# Substitutions in a minibinder against archaeal endoribonuclease L-PSP

The target is endoribonuclease L-PSP from Archaea: MQEITTDDVPEALGPYSQGIVSGDTVHVSGKTGVDPDTGEAPESVAEQTTQTLANVATVLKAAGTTANAIVTATVYITDMDDYDAVNEAYRSFLSEPYPARTCVEVSRLPAPLDVEITVTAELNDD

The starting binder is: GIPLFDLISEAIKSDLSDEEIKEALKSYVRNVKGLSFEVNVRDFAIHIRFFERNDGEKPRTRRVVEVAKRALAELEAQ

The predicted pose of the binder on its target:
Amino acid sequence: MQEITTDDVPEALGPYSQGIVSGDTVHVSGKTGVDPDTGEAPESVAEQTTQTLANVATVLKAAGTTANAIVTATVYITDMDDYDAVNEAYRSFLSEPYPARTCVEVSRLPAPLDVEITVTAELNDD
Amino acid sequence: GIPLFDLISEAIKSDLSDEEIKEALKSYVRNVKGLSFEVNVRDFAIHIRFFERNDGEKPRTRRVVEVAKRALAELEAQ
Repeated sequence: MQEITTDDVPEALGPYSQGIVSGDTVHVSGKTGVDPDTGEAPESVAEQTTQTLANVATVLKAAGTTANAIVTATVYITDMDDYDAVNEAYRSFLSEPYPARTCVEVSRLPAPLDVEITVTAELNDD
Repeated sequence: GIPLFDLISEAIKSDLSDEEIKEALKSYVRNVKGLSFEVNVRDFAIHIRFFERNDGEKPRTRRVVEVAKRALAELEAQ
């Protein structure tokens, strides 16, 4: 089991790793739309989704893989009325075939933000 | 269509001129559907920063990032 740490995403503010490699699988902790350069998040849910996926992809790159190798994604949103905007931003970032996905509404997310995404990915992108 | 991420990645690999890349990126951002133009422009900015941070040490990526920044500036001026 190998910890993945990069300065190019917001640092972990708790007892968790940014990413963990176990076998051929990368597990990426939940990312939000915080821009690592400014420490701020965009106003819109669509922009938060794009920044979230950029942060996920950054951890995957540090692990030696890419967003195209994502196998599963769990999407947490605070308002299901945002579902279509999240999907459009998500689709613009990722290529087919898409990861297996769960999307659920939660009462709130840290900071507070409106979108959080956690993924698993393969190290061997065939 | 093709995701913006893939378009930028293909531009990095291509032999297209700076002007061809710039015009292709601007055309994509203007024509993508599902979100407002303003949001699409801001999403484009996020993609540019991703490539700059994560692949910007490579000369081909630095070149395309600079071209994309010019495209972004022109879209923002509209």

All structures and outcomes here come from computation, and none has been measured.

## Trial 1: leucine 4 to asparagine

Changing leucine 4 to asparagine, in the binder's first helix, lowers predicted binding. Leu4 forms a main-chain hydrogen bond with target Ser92, whereas Asn4 only grazes that residue. Asparagine has the same backbone, so leucine probably helps by positioning the chain. The starting design remains the parent, the best design so far and the basis of the next trial.

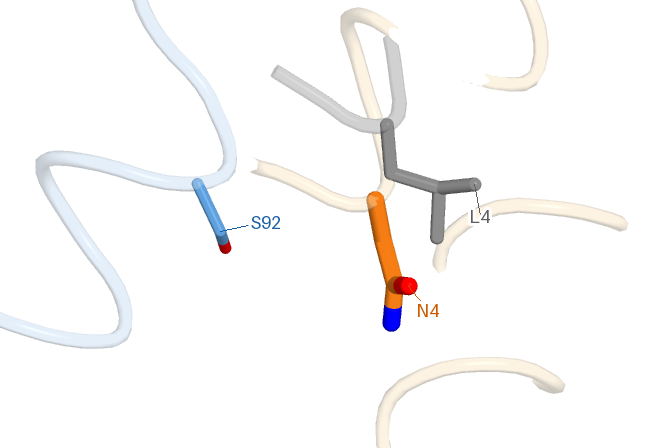
Leucine 4 to asparagine beside target Ser92, with the old side chain gray, the new one orange and the target blue. Here and below, any dashes link polar atoms that lie close in one sampled model; the text counts only contacts that most of the models share.

## Trial 2: aspartate 6 to glutamate, valine 32 to tyrosine, arginine 49 to glutamine, phenylalanine 50 to valine

These substitutions are expected to weaken the complex. In the parent, Asp6 hydrogen-bonds to target Ser95, while the loop residue Val32 has no stable partner. On the binder's third helix, Arg49 pairs with target Asp35 and Phe50 covers target Ala54 and Ala57. The variant cannot be placed reliably, so the cause stays unresolved.

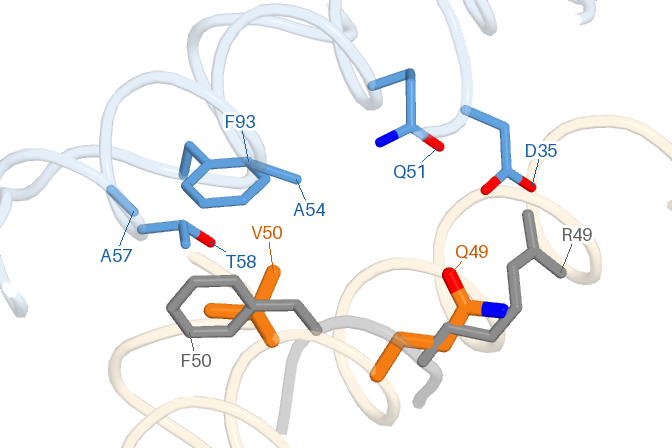
Phenylalanine 50 to valine and arginine 49 to glutamine, with target Asp35, Ala54 and Ala57.

## Trial 3: phenylalanine 50 to histidine

Phenylalanine 50 to histidine gives essentially no change in predicted binding. The imidazole still lies against target Ala54 and Ala57, reaches Thr58 and hydrogen-bonds to the Ala54 backbone. Either flat ring seems able to cover these small side chains. The added contacts bring no net advantage, and Phe50 stays.

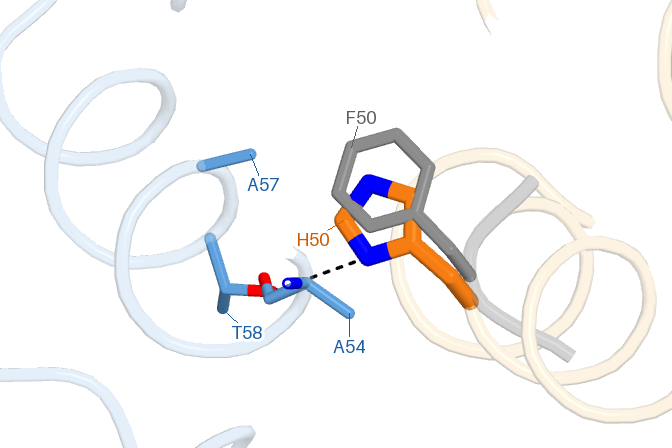
Phenylalanine 50 to histidine, with target Ala54, Ala57 and Thr58.

## Trial 4: aspartate 43 to tryptophan

Once aspartate 43 becomes tryptophan, the modelled interaction is severely undermined. Asp43, on the binder's third helix, touches and hydrogen-bonds to target Thr50. With tryptophan, no dependable binding arrangement emerges. The indole is plausibly too large for the space between the binder and target helices.

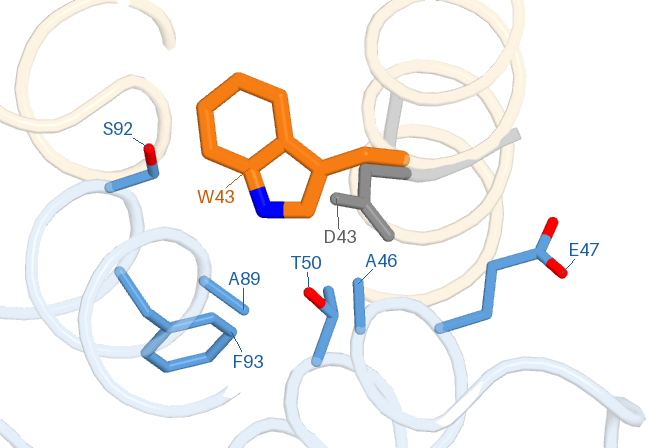
Aspartate 43 to tryptophan, with target Ala46, Thr50, Ala89 and Phe93.

## Trial 5: leucine 35 to phenylalanine, isoleucine 46 to tryptophan, histidine 47 to alanine, asparagine 54 to histidine

The binder is modified at these four positions, and its predicted affinity falls sharply. The parent's loop residue Leu35 rests on target Ala46, Ala85 and Glu88. Along its third helix, Ile46 meets target Glu47, Thr50 and Gln51, His47 meets target Phe93, and Asn54 hydrogen-bonds to target Thr58 and Lys61. The variant's placement is uncertain. Added bulk and a lost ring may spoil the fit, but no substitution can be singled out.

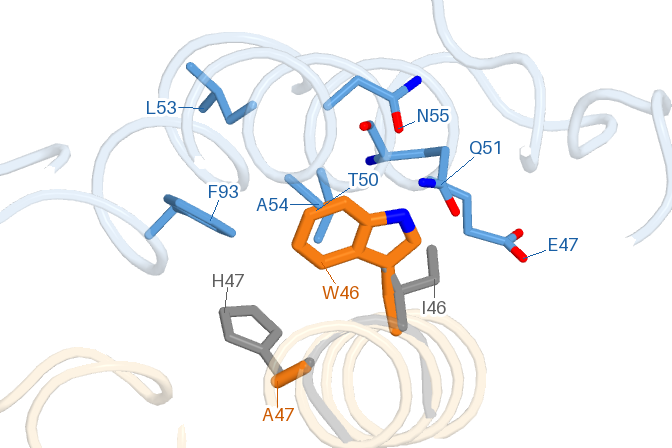
Isoleucine 46 to tryptophan and histidine 47 to alanine, laid onto the parent's pose beside target Glu47, Thr50, Gln51 and Phe93.

## Trial 6: aspartate 43 to isoleucine

Changing aspartate 43 to isoleucine raises predicted binding greatly. The binder gives up its hydrogen bond to target Thr50 and instead sets a hydrocarbon side chain against both Thr50 and Ala46. Burying a carboxylate strips it of water, a cost that a hydrogen bond may not repay. The site appears to prefer a nonpolar residue, provided it is more compact than tryptophan. This variant becomes the parent.

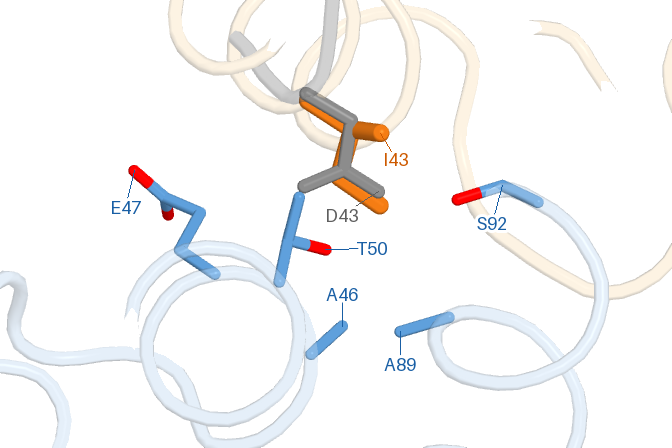
Aspartate 43 to isoleucine, with target Ala46, Thr50 and Ala89.

## Trial 7: asparagine 54 to glutamine

Asparagine 54 to glutamine is expected to leave the complex about as stable as before. Gln54 keeps the hydrogen bond to target Thr58, the backbone hydrogen bond to target Lys61 and the packing against both. The longer amide apparently does the same job, and the parent is retained.

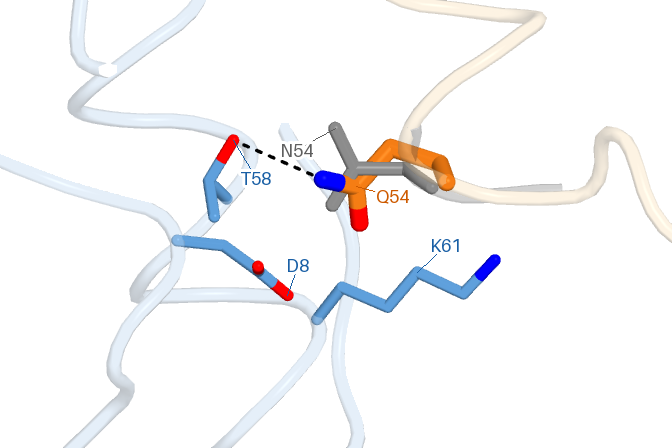
Asparagine 54 to glutamine, with target Thr58 and Lys61.

## Trial 8: proline 3 to tryptophan, phenylalanine 5 to tryptophan, isoleucine 43 to valine, isoleucine 46 to lysine

Together these substitutions give a much worse predicted binder. Near the parent's amino terminus, Pro3 touches target Ser92 and Ser95, while Phe5 lies against target Phe93. Binder Ile43 and Ile46 both contact target Thr50. The variant has no trustworthy position on the target. Crowding by the indoles or burial of the lysine's charge could be responsible.

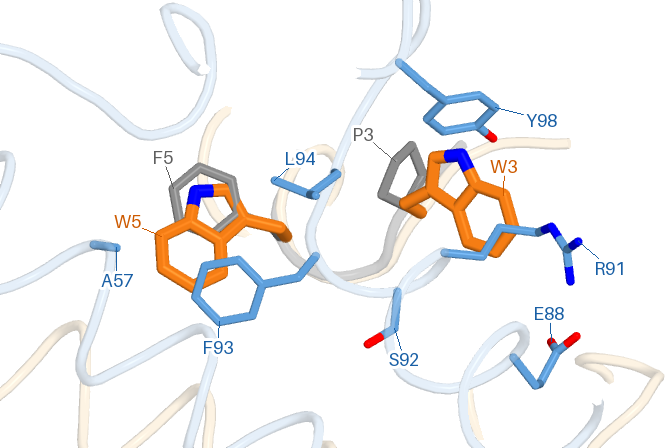
Proline 3 to tryptophan and phenylalanine 5 to tryptophan, laid onto the parent's pose beside target Ser92, Phe93 and Leu94.

## Trial 9: phenylalanine 5 to tyrosine, leucine 35 to isoleucine, arginine 42 to alanine, glutamate 57 to methionine

Once these substitutions are made, the computed interaction is weakened. Binder Tyr5 preserves the contacts with target Ser92 and Phe93, and loop position 57 has no consistent partner before or after. Binder Ile35 keeps target Glu88 but loses Ala46 and Ala85, and Ile43 also parts from target Ala46. On the third helix, Ala42 cannot form arginine's salt bridge with target Glu47. Reduced packing and lost charge may both contribute.

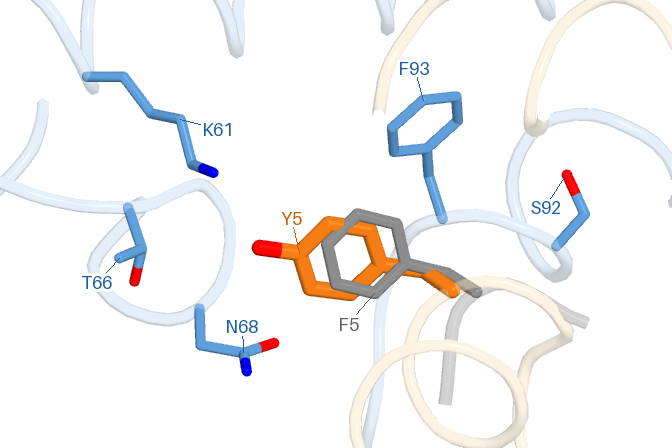
Phenylalanine 5 to tyrosine, with target Asn68, Ser92 and Phe93.

## Trial 10: isoleucine 43 to valine

The binder is modified by isoleucine 43 to valine, and its predicted affinity holds steady. Val43 stays against target Thr50 but no longer reaches Ala46. The gain in trial 6 therefore probably owes more to replacing aspartate with a compact hydrocarbon than to touching target Ala46. Valine alone is also unlikely to explain trial 8. The parent keeps Ile43.

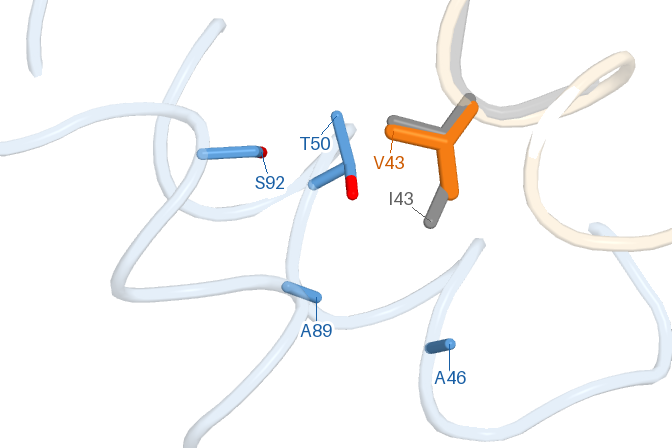
Isoleucine 43 to valine, with target Ala46 and Thr50.

## Trial 11: leucine 4 to histidine

Changing leucine 4 to histidine lowers predicted binding steeply. The main-chain hydrogen bond to target Ser92 survives, although binder His47 loses its own bond to the Ser92 backbone and Ile43 gains contact with target Glu47. These modest shifts do not readily explain so large an effect.

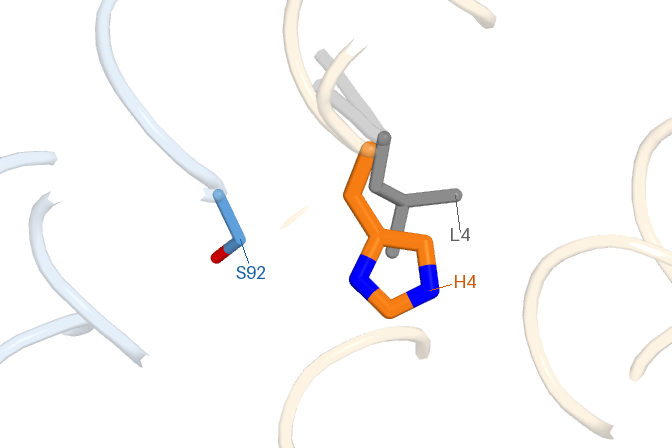
Leucine 4 to histidine beside target Ser92.

## Trial 12: lysine 33 to methionine, leucine 35 to phenylalanine, phenylalanine 50 to histidine, arginine 53 to leucine

This combination is expected to weaken the complex. In the binder's loop, Met33 loses a glancing contact with target Glu88, while Phe35 keeps leucine's partners and adds target Ala89. Binder His50, tolerated earlier, still covers target Ala54 and Ala57. On the third helix, Leu53 forfeits arginine's salt bridges with target Asp8 and Asp37. That loss is the likeliest cause, though this trial does not isolate it.

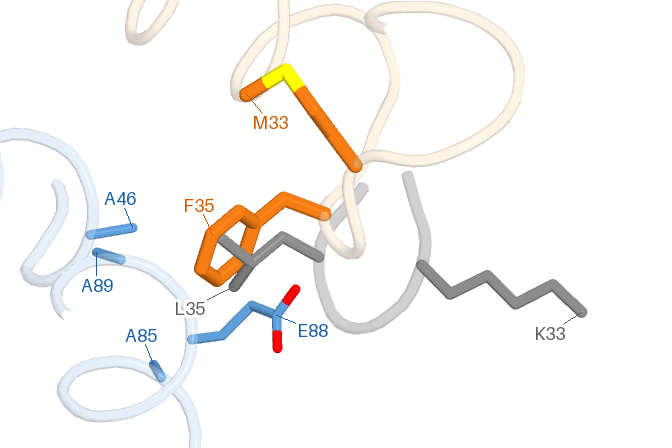
Leucine 35 to phenylalanine and lysine 33 to methionine, with target Ala46, Ala85, Glu88 and Ala89.

## Trial 13: isoleucine 46 to valine

Isoleucine 46 to valine gives a worse predicted binder. Ile46 spans Glu47, Thr50 and Gln51 on a target helix, whereas valine falls short of Glu47. Even polar residues offer carbon surfaces for packing, and covering them seems to matter here. The shortening tolerated at binder position 43 is costly one helical turn away.

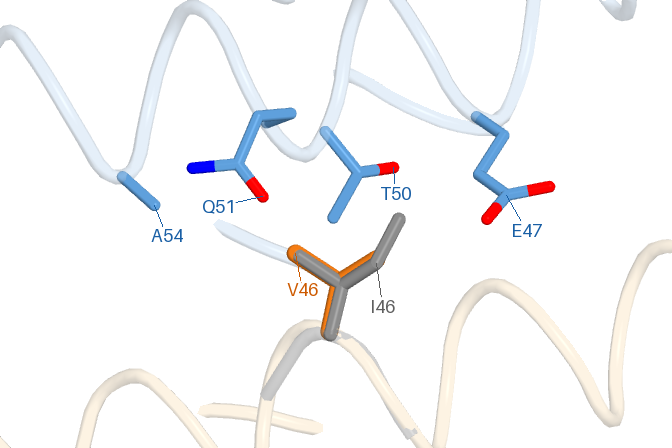
Isoleucine 46 to valine, with target Glu47, Thr50 and Gln51.

## Trial 14: aspartate 6 to histidine, lysine 33 to asparagine, isoleucine 43 to asparagine, arginine 53 to aspartate

With these substitutions made, the modelled interaction is badly undermined. Binder His6 still hydrogen-bonds to target Ser95, and Asn33 still brushes target Glu88. Binder Asn43 trades contact with target Ala46 for a hydrogen bond to Thr50, echoing the original aspartate, while Asp53 puts negative charge near target Asp37. Polar burial and repulsion are both plausible penalties, but their shares cannot be separated.

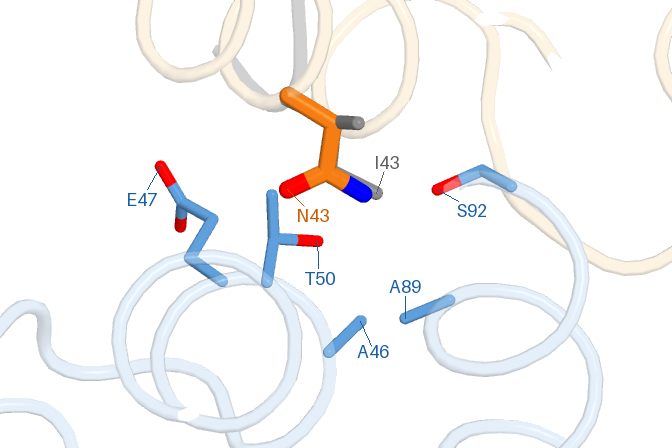
Isoleucine 43 to asparagine, with target Ala46 and Thr50.

## Trial 15: arginine 53 to glutamate

The binder is modified by arginine 53 to glutamate, and its predicted affinity falls. Arg53 rests on target Pro36 and bridges Asp8 and Asp37, acidic residues on separate target loops. Glu53 loses these contacts and brings a like charge close to Asp37, presumably turning attraction into repulsion. A new salt bridge between binder Glu57 and target Lys61 does not compensate.

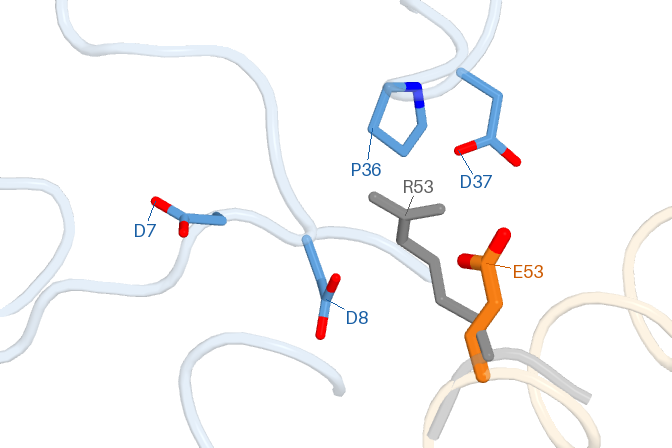
Arginine 53 to glutamate, with target Asp8, Pro36 and Asp37.

## Trial 16: proline 3 to serine, lysine 26 to leucine, phenylalanine 50 to tyrosine, asparagine 54 to glutamine

Making these substitutions together raises predicted binding. Where Pro3 only rested against target Ser92 and Ser95, Ser3 lies along Ser92, Phe93 and Leu94 and hydrogen-bonds to Ser95 through backbone and side chain. Serine offers a backbone NH and a hydroxyl, both absent from proline. Nearby, binder Asp6 gains a hydrogen bond to target Asn68.

Binder Tyr50 extends the ring's coverage to target Thr58. Gln54, neutral on its own, keeps its bond to that threonine but loses the backbone bond to target Lys61. Leu26, on the binder's second helix, makes no lasting target contact. The contacts point toward Ser3, but the credit belongs to the set, and all four substitutions enter the new parent.

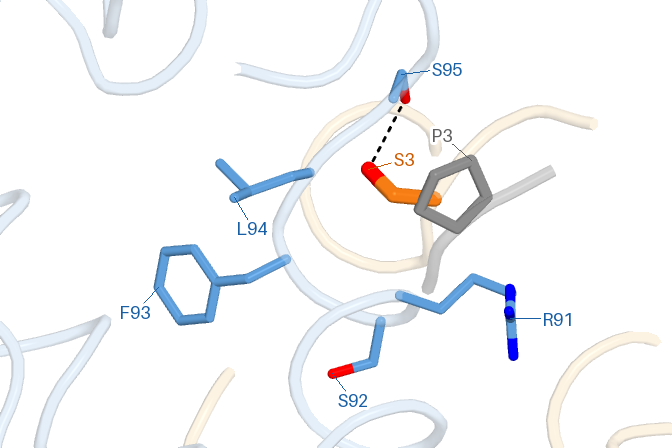
Proline 3 to serine, with target Ser92, Phe93, Leu94 and Ser95.

## Trial 17: leucine 4 to isoleucine

Leucine 4 to isoleucine is expected to weaken the complex. Ile4 keeps leucine's contacts with target Ser92, but binder Ser3 loses its contact with target Leu94 and its backbone bond to Ser95, and binder Asp6 releases target Asn68. Branching next to the backbone may disturb the start of the helix. With asparagine and histidine also disfavored, leucine's particular shape seems important.

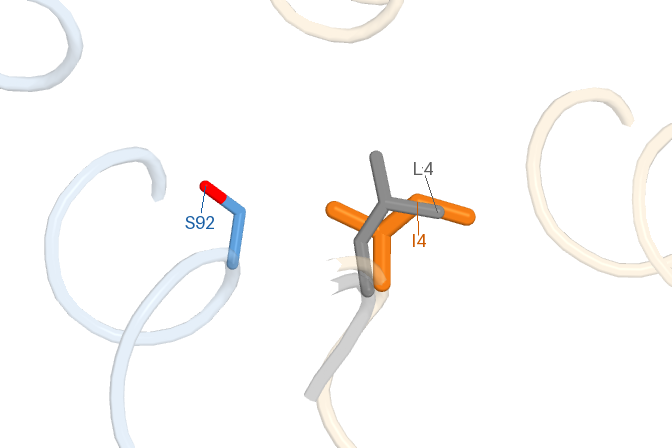
Leucine 4 to isoleucine beside target Ser92.

## Trial 18: arginine 53 to phenylalanine

Arginine 53 to phenylalanine gives a poorer predicted binder. The ring retains contact with target Pro36 but cannot form salt bridges with Asp8 and Asp37. Since phenylalanine introduces no negative charge, the result suggests that arginine's attraction to these loops is valuable in itself.

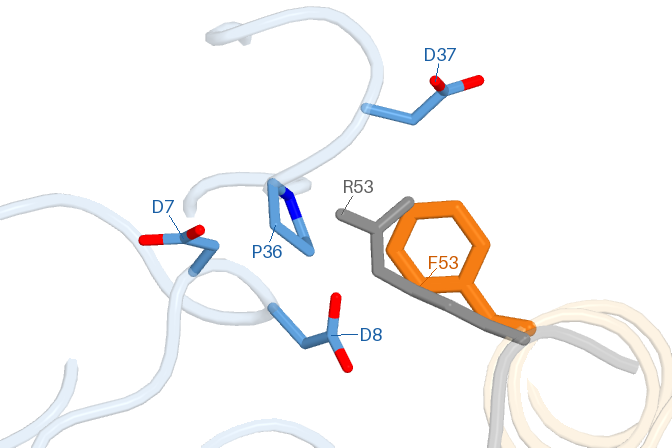
Arginine 53 to phenylalanine, with target Asp8, Pro36 and Asp37.

## Trial 19: arginine 42 to lysine

Once arginine 42 becomes lysine, the computed interaction is preserved at about the parent's level. Lys42 still leans on target Glu47, but without the salt bridge. That close pairing appears dispensable, at least while a long, positive side chain remains. The parent keeps Arg42.

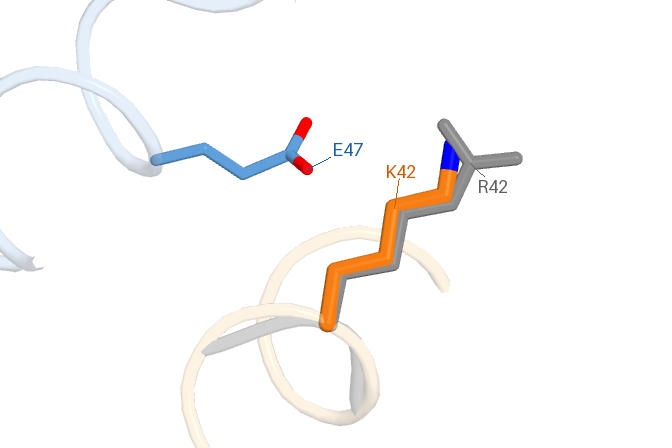
Arginine 42 to lysine beside target Glu47.

## The resulting design and the target's preferences

The best design overall comes from trial 16 and is predicted to bind far better than the start, with a confidently modelled interface. It carries proline 3 to serine, lysine 26 to leucine, aspartate 43 to isoleucine, phenylalanine 50 to tyrosine and asparagine 54 to glutamine.

Its sequence is: GISLFDLISEAIKSDLSDEEIKEALLSYVRNVKGLSFEVNVRIFAIHIRYFERQDGEKPRTRRVVEVAKRALAELEAQ

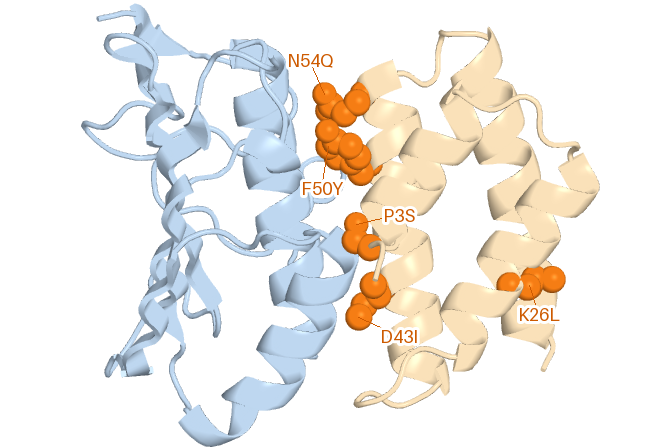
The final complex, with the target pale blue, the binder pale orange and side chains that differ from the start as orange spheres.

The predictions favor a binder whose third helix presents well-fitted nonpolar side chains around target Thr50: isoleucine or valine at position 43, and isoleucine's full reach at 46. Farther along, they favor arginine at 53, facing target Asp8 and Asp37. They accept several aromatic rings at 50, over target Ala54 and Ala57, either amide at 54, and arginine or lysine at 42.

At the binder's amino terminus, the predictions favor leucine at 4, with its backbone bonded to target Ser92. In the best design, Ser3 and Asp6 hydrogen-bond to target Ser95, Phe5 meets target Phe93 and the loop residue Leu35 covers target Ala46 and Ala85, although none of these four positions is tested alone. The predictions argue against replacing Leu4, placing aspartate or tryptophan at 43, shortening Ile46, and removing or reversing the positive charge at 53.